# Side-chain swaps in a nanobody against a phage protein

The starting design was a nanobody (VHH) modelled against a helix of a phage protein and the loop preceding it.

Target sequence: MKKTYRLDIEGKHPERLLEAGKHDIRKYIKRERGKALPAGADFWDFDSKAGIDETSAQPVPFAELIRAVDALVAAGNTQFYVEVLRKPGKRTPRPATEPTVSAESDFQD

Starting design: QLQLVESGGGLVQAGGSMRLSCAASRNVIIIYYGWHRQAPGKQRELVAKIENGRTDYADSVKGRFTISRDNTKNTVYLQMNSLKVEDTAVYYCAAYVISDLRTYWGQGTQVTVSS

Folding the sequences together gives this model.
């Protein structure tokens, strides 16, 4: 998905528009995760970007996408852009001594 | 890349007040800001944190210190009231940047509370 969410729509509450945007993002991801995996994939992974608009959007870790949206709105912006691109994921071998960063996605709660 | 510039430190008498400021770069997504301090011979400790309007404080400063953010200036403040000699430390601004999943630190500003 590539979508801009406005928070400055006349007659609408910015907080409700933010909640609706987050819900829309969560629904999209849940739907995409439920789709059949292609041969050779272990899971559905995602590349994500966030920003004020598409041209200023920056790569963000997928697990932090909603936290990034909250940060953009907390900075006083009247809109935000998200980009979420589904990709097949593969587990890669890791050295046994390397720490595993287990940041649970907001999308598991 | 991200630069944090602290200001407002100095000498103050016990019972006095002081306001620290930290200005941040506008080109990154910052998840939260924090103020930390390091007294001589002690480890650096978190003093105050703000994320999405929510604030947390160390027990030693609750009711005396207030963290706040000015979105129009990309600046975070630490208002310090009822200062005590034990508040003497170097104070550091910190920002957690989402793209790097890492904390950036300012150079620090000295706060000295005299009796």
């Amino acid at each position: 998905m590539k979508k801009t969410y406005r928070l400055d729509i006349e007659g609408k509450h910015p907080e409700r528009l933010l909640e609706a945007g987050k819900h829309d993002i969560r629904k999209y991801i849940k739907r995409e995760r439920g789709k059949a995996l292609p041969a050779g994939a272990d899971f559905w992974d995602f590349d994500s970007k966030a920003g004020i608009d598409e041209t200023s959007a920056q790569p963000v870790p997928f697990a932090e996408l909603i936290r990034a949206v909250d940060a953009l709105v907390a900075a006083g912006n009247t809109q935000f852009y998200v980009e979420v691109l589904r990709k097949p994921g593969k587990r890669t071998p890791r050295p046994a001594t390397e720490p595993t960063v287990s940041a649970e996605s907001d999308f598991q709660d | 890349q991200l630069q944090l510039v602290e200001s407002g430190g100095g000498l103050v008498q016990a019972g006095g007040s002081m306001r620290l400021s930290c200005a941040a770069s506008r080109n990154v997504i910052i998840i939260y800001y924090g103020w930390h301090r390091q007294a001589p011979g002690k480890q650096r400790e978190l003093v105050a944190k703000i994320e999405n309007g929510r604030t947390d404080y160390a027990d030693s400063v609750k009711g005396r210190f207030t963290i706040s953010r000015d979105n129009t200036k990309n600046t975070v403040y630490l208002q310090m009231n009822s200062l005590k000699v034990e508040d003497t430390a170097v104070y550091y601004c910190a920002a957690y940047v989402i793209s790097d999943l890492r904390t950036y630190w300012g150079q620090g500003t000295q706060v000295t509370v005299s009796s």

Residues are numbered sequentially along each chain, not by an antibody scheme. In the binder's CDR1, Ile29 lay against target Ala50, Ala68 and Leu72, and Ile31 against target Arg67, which also formed a salt bridge with Glu51 of CDR2. In CDR3, Ile98 met target Val60, Glu64 and Ala68, while Leu101 covered target Pro61. Framework Asn71 rested on target Ala75.

All structures and outcomes here came from a model's prediction of the interface, not from laboratory measurement. Every swap was made in the binder, each round starting from the running best.

## Round 1: Asn52Lys and Ile98His

Asn52 in CDR2 had only grazed target Asp70 and Ala74, whereas Ile98 sat against target Val60, Glu64 and Ala68. Computed binding went down sharply, and no reliable pose emerged. Polar histidine may have suited that largely nonpolar patch poorly, although the lysine could have shared the blame.

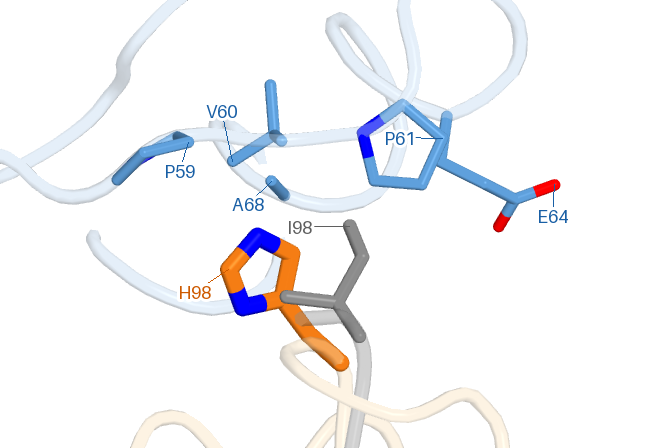
Ile98His beside target Val60, Glu64 and Ala68, with the old side chain gray, the new one orange and target residues blue. In every panel, a dashed line is a polar contact in that particular model; the text goes by what most predictions agree on, which may be fewer bonds.

## Round 2: Asn52Tyr and Leu101His

The peripheral Asn52 was replaced along with Leu101, the partner of target Pro61. Predicted binding was weaker, and the binder's placement uncertain. Tyrosine may have crowded the helix, or histidine may have matched the nonpolar proline ring less well.

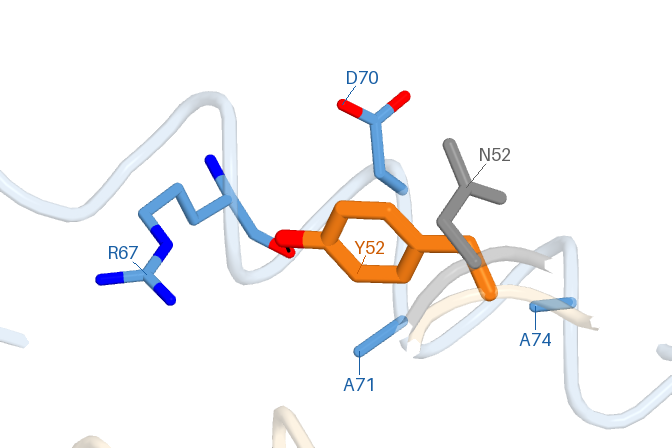
Asn52Tyr near target Arg67, Asp70, Ala71 and Ala74.

## Round 3: Glu51Asp

This swap shortened the acid paired with target Arg67 by one methylene. Computed binding went down, leaving no dependable pose. Because the charge was preserved, the salt bridge probably needed glutamate's reach.

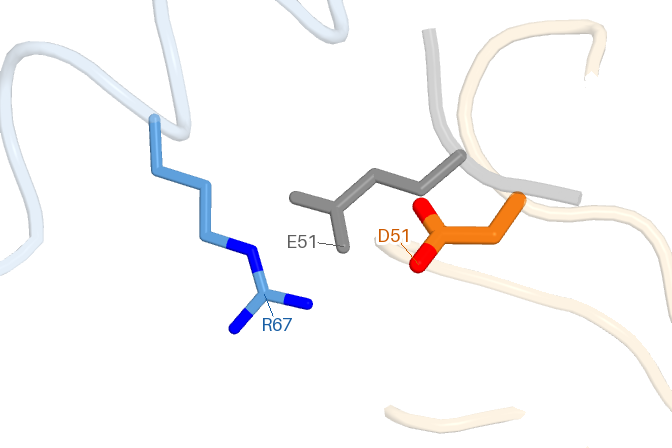
Glu51Asp beside target Arg67.

## Round 4: Ile31Tyr and Asn52Glu

Ile31 had leaned on target Arg67, and Asn52 lay near target Asp70 and Ala74. The pair gave weaker predicted binding and an unsettled pose. The aromatic ring may have been too bulky, or target Asp70 may have repelled the new acid.

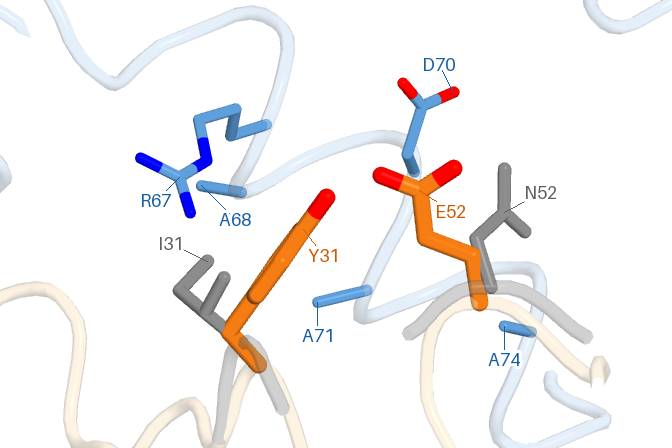
Ile31Tyr and Asn52Glu with target Arg67, Asp70, Ala71 and Ala74.

## Round 5: Ile29Tyr and Asn52Leu

Ile29 had nestled among target Ala50, Ala68 and Leu72, while Asn52 skirted the helix. Computed binding fell, and the variant could not be placed with confidence. Tyrosine possibly overfilled the hydrophobic patch, but its effect was not separated from leucine's.

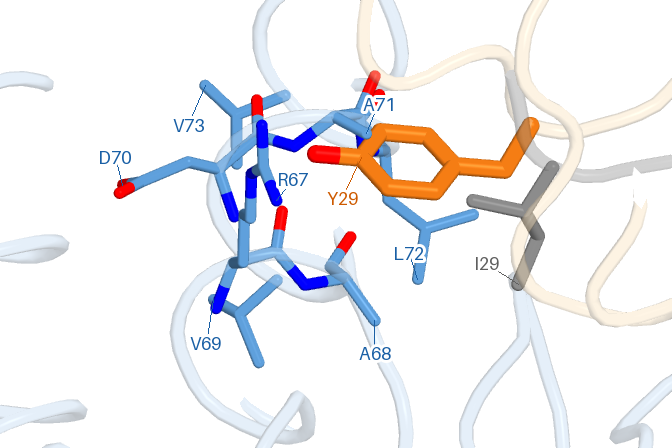
Ile29Tyr, overlaid on the earlier design's pose, with target residues Arg67 through Val73.

## Round 6: Glu51Leu

Leucine replaced the glutamate that bridged to target Arg67. Predicted binding weakened, with no trustworthy pose. The likely cost was the salt bridge, which a hydrocarbon side chain cannot form.

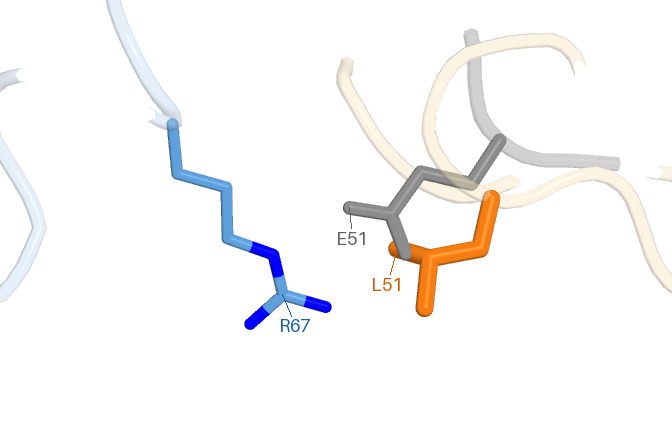
Glu51Leu, overlaid on the earlier design's pose, beside target Arg67.

## Round 7: Asn52Ala

Asn52, in marginal contact with target Asp70 and Ala74, was trimmed to alanine. Computed binding went up, and this variant became the running best. Ala52 rested against target Asp70, suggesting that a small side chain fitted more easily beside the helix.

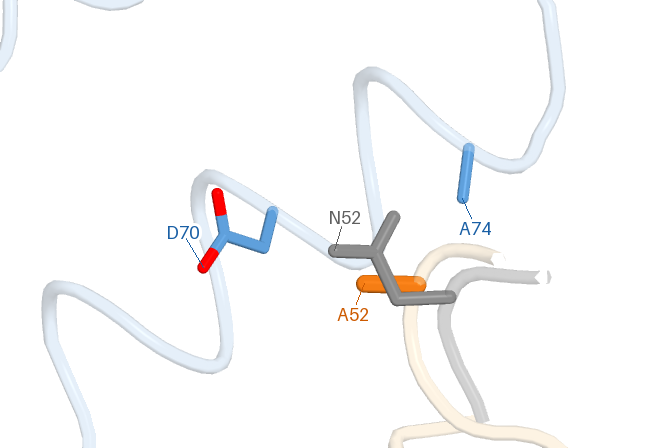
Asn52Ala with target Asp70 and Ala74.

## Round 8: Glu51Leu and Ala52Ser

Glu51 had paired with target Arg67, and Ala52 had touched target Asp70. Predicted binding was much weaker, and no clear pose remained. Losing the salt bridge probably mattered, as in round 6, but serine's share was unknown because the two rounds began from different designs.

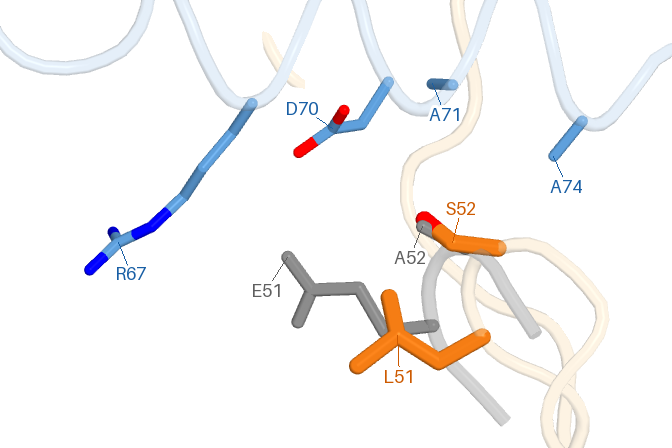
Glu51Leu and Ala52Ser near target Arg67, Asp70, Ala71 and Ala74.

## Round 9: Ile31Trp

Tryptophan replaced the isoleucine lying against target Arg67. Computed binding went down. Trp31 still touched that arginine, and binder Ile98 now did too. Binder Arg69 reached target Ala75, and binder Asn27 gained a backbone hydrogen bond to target Gln58. However, the binder lost its Glu51 salt bridge, its Ala52 contact with target Asp70, and a hydrogen bond from its Asn71 to the backbone of target Ala74. The large ring seemed to have shifted the interface at a net cost.

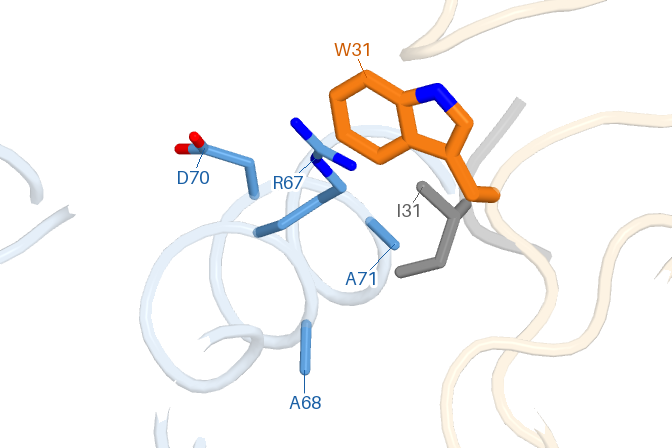
Ile31Trp with target Arg67, Ala68, Asp70 and Ala71.

## Round 10: Ile31Pro and Leu101Met

Ile31 had contacted target Arg67, and Leu101 target Pro61. Predicted binding was stronger, so both swaps joined Ala52 in the running best.

Pro31 touched target Ala71 as well as Arg67, and Met101 stayed on target Pro61. Binder Tyr96 now lay against target Glu64 and Arg67 and hydrogen-bonded to the glutamate. The binder gave up the Asn71 hydrogen bond and the contacts of Ala52 with target Asp70 and Ile98 with target Val60. Compact, rigid proline may have seated CDR1 better, but neither swap could be credited alone.

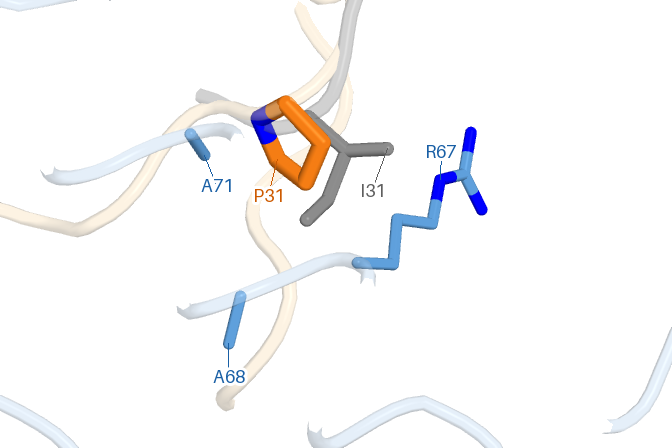
Ile31Pro with target Arg67, Ala68 and Ala71.

## Round 11: Glu51Leu and Asp56Glu

Glu51 had been the charge partner of target Arg67, while Asp56 in CDR2 had no consistent target contact. Computed binding dropped steeply, without a reliable pose. A longer acid at position 56 apparently could not make up for the missing salt bridge.

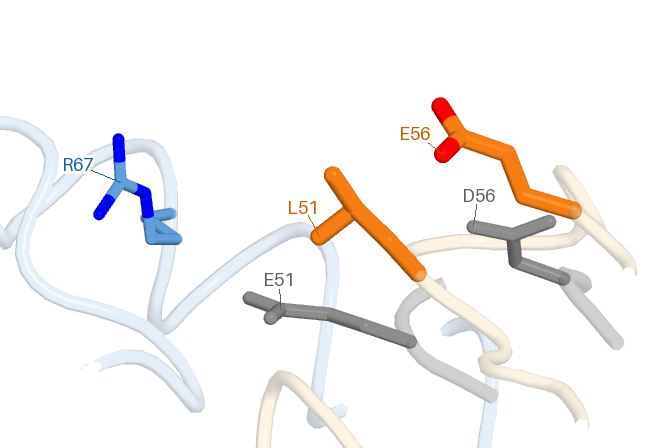
Glu51Leu and Asp56Glu with target Arg67.

## Round 12: Ile30Leu

Ile30 in CDR1, which only brushed target Ala71, became its isomer leucine. Predicted binding was far weaker. Leu30 brushed the same residue, so the contacts did not explain the loss. Isoleucine's branching near the backbone may have helped shape the loop.

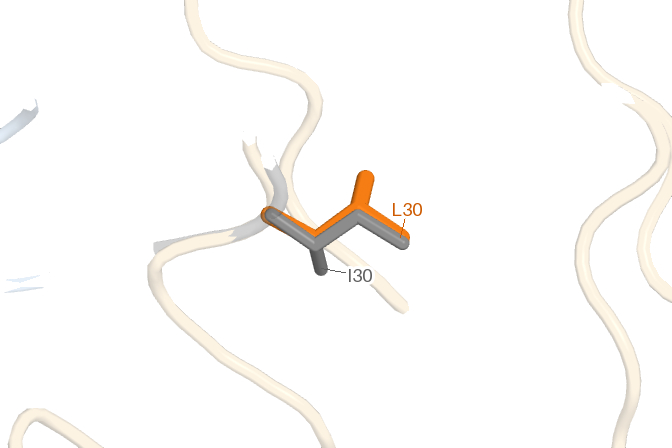
Ile30Leu, with no target residue near enough to be drawn.

## Round 13: Ile29Leu and Ile30Met

Ile29 had covered target Ala50, Ala68 and Leu72, with Ile30 at the edge of target Ala71. Computed binding went down greatly, and the pose became uncertain. Both replacements were hydrophobic, which suggested that shape mattered at one or both positions.

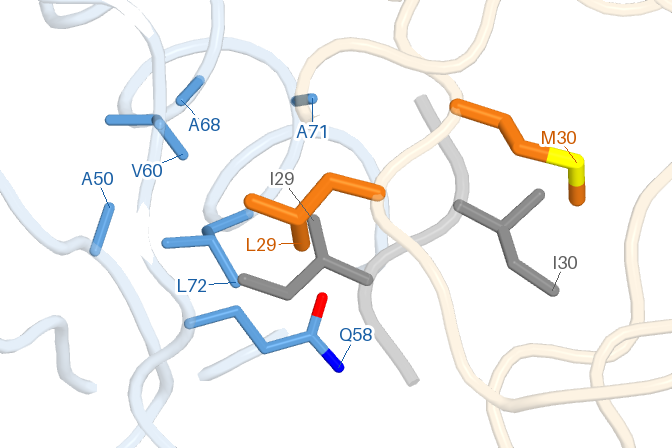
Ile29Leu and Ile30Met with target Ala50, Ala68, Ala71 and Leu72.

## Round 14: Tyr96Trp

Tyr96 in CDR3 had hydrogen-bonded to target Glu64 and lain against both it and target Arg67. With tryptophan, predicted binding was much weaker and no convincing pose formed. The larger ring, lacking a hydroxyl, probably could not reproduce that arrangement.

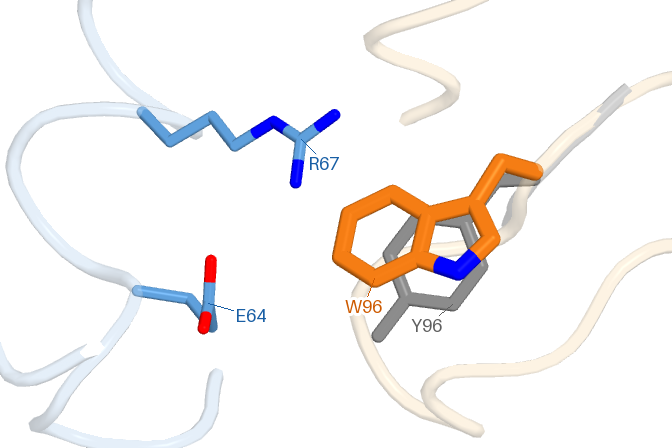
Tyr96Trp beside target Glu64 and Arg67.

## Round 15: Ile29Asn and Pro31Ile

Ile29, on target Ala50, Ala68 and Leu72, became asparagine, while Pro31, on target Arg67 and Ala71, reverted to isoleucine. Computed binding fell sharply, leaving the placement unresolved. A polar amide was probably ill suited to the hydrophobic patch, and removing proline may have added to the cost.

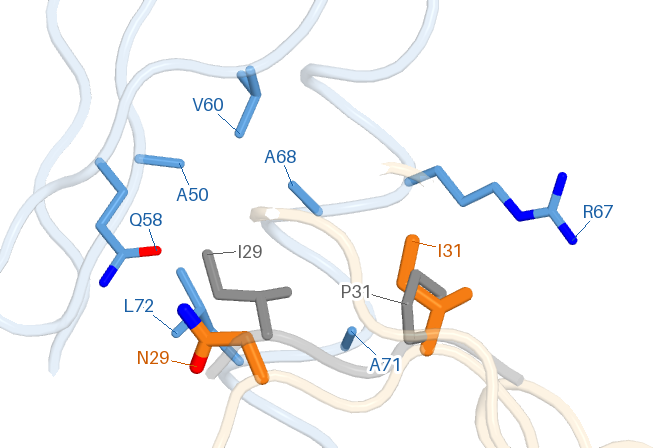
Ile29Asn and Pro31Ile with target Ala50, Arg67, Ala68, Ala71 and Leu72.

## Round 16: Glu51Gln

The glutamate paired with target Arg67 became its neutral amide. Predicted binding weakened greatly, with no dependable pose. Since glutamine has nearly the same reach, the result pointed to a need for the negative charge itself.

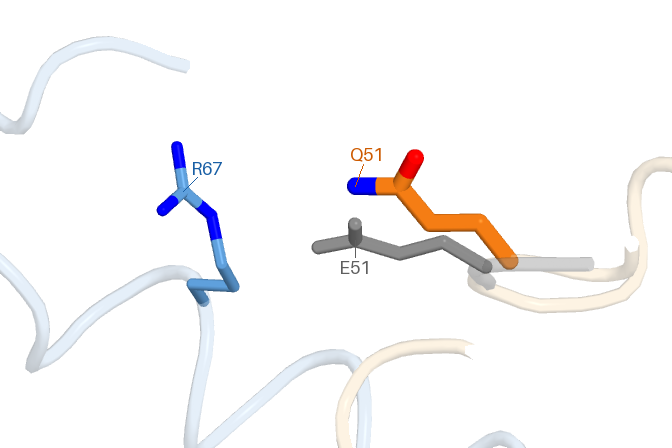
Glu51Gln beside target Arg67.

## Round 17: Ile98Lys and Ser99Gln

Ile98 had rested on target Glu64, Arg67 and Ala68, and its neighbor Ser99 had hydrogen-bonded to target Gln58. Computed binding went far down, and the model settled on no clear pose. Target Arg67 may have repelled the lysine, or glutamine may have been too long to keep serine's hydrogen bond.

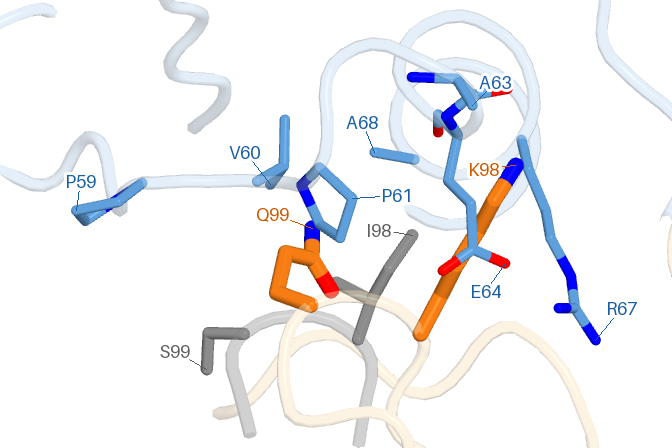
Ile98Lys and Ser99Gln, overlaid on the earlier design's pose, near target Val60, Glu64, Arg67 and Ala68.

## Round 18: Tyr32Gln

Tyr32 in CDR1 had made only glancing contact with target Arg67. Predicted binding was stronger with glutamine, and the swap entered the running best. Gln32 touched that arginine just as lightly, so the contacts offered no explanation, though an indirect effect on the loop was possible.

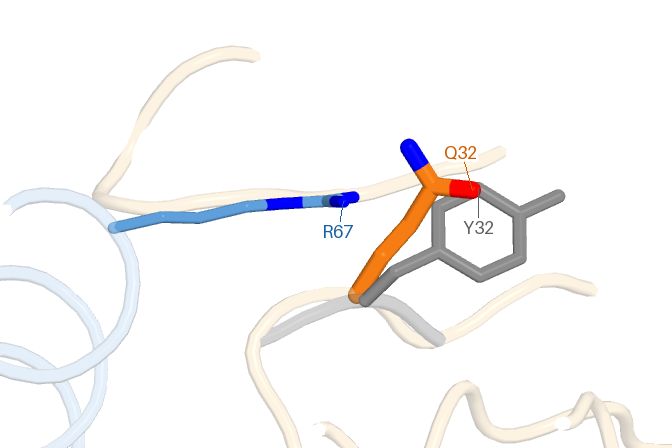
Tyr32Gln near target Arg67.

## Round 19: Ile98Leu

Leucine replaced the isoleucine on target Glu64, Arg67 and Ala68. Computed binding went down. Leu98 kept those partners and added target Val60 and Pro61, but binder Tyr96 lost its packing against target Glu64. The altered branching may have widened local contact at the tyrosine's expense.

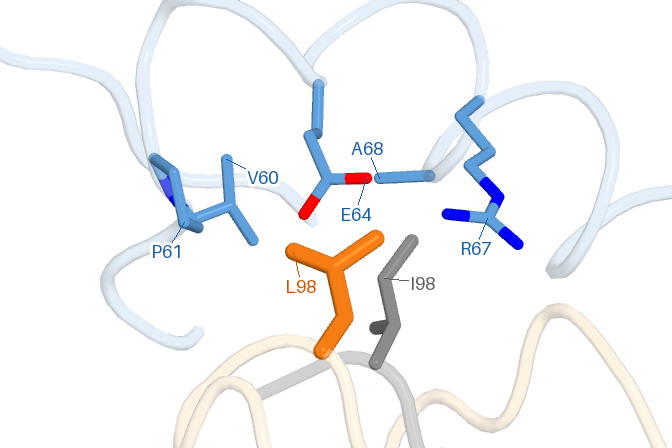
Ile98Leu with target Val60, Pro61, Glu64, Arg67 and Ala68.

## Ile31Pro, Tyr32Gln, Asn52Ala and Leu101Met together

The round 18 variant, carrying these four swaps, ranked highest in the series. Its predicted binding was far stronger than the starting design's, and its interface was modelled with confidence.

Final design: QLQLVESGGGLVQAGGSMRLSCAASRNVIIPQYGWHRQAPGKQRELVAKIEAGRTDYADSVKGRFTISRDNTKNTVYLQMNSLKVEDTAVYYCAAYVISDMRTYWGQGTQVTVSS

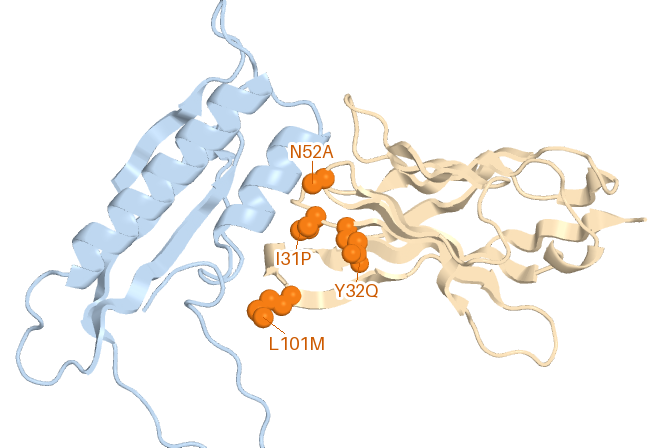
The whole final complex, with the target pale blue, the binder pale orange and side chains that differ from the start as orange spheres.

## What the predictions favored

The modelled interface centered on target Arg67, surrounded by binder Pro31, Glu51, Tyr96 and Ile98. The predictions favored glutamate at binder position 51, apparently for both charge and reach, tyrosine at 96 to hydrogen-bond with target Glu64, and isoleucine at 98. Binder Ile29 covered the hydrophobic patch of target Ala50, Ala68 and Leu72, although it was only ever replaced alongside another swap. At the edges, binder Asn27 made a backbone hydrogen bond to target Gln58, and binder Arg69 lay on target Ala75.

Elsewhere in the binder, the predictions preferred a small alanine at 52 and, as a pair, proline at 31 and methionine at 101, the latter over target Pro61. They also favored Ile30 and Gln32, despite how little either touched the target. They argued against shortening or neutralizing Glu51, placing large aromatics at 31, enlarging Tyr96 and, less certainly, putting polar residues at 29, 98 or 101. Even exchanging isoleucine for leucine at 30 or 98 lowered computed binding, suggesting that this surface called for the right shape as well as hydrophobicity.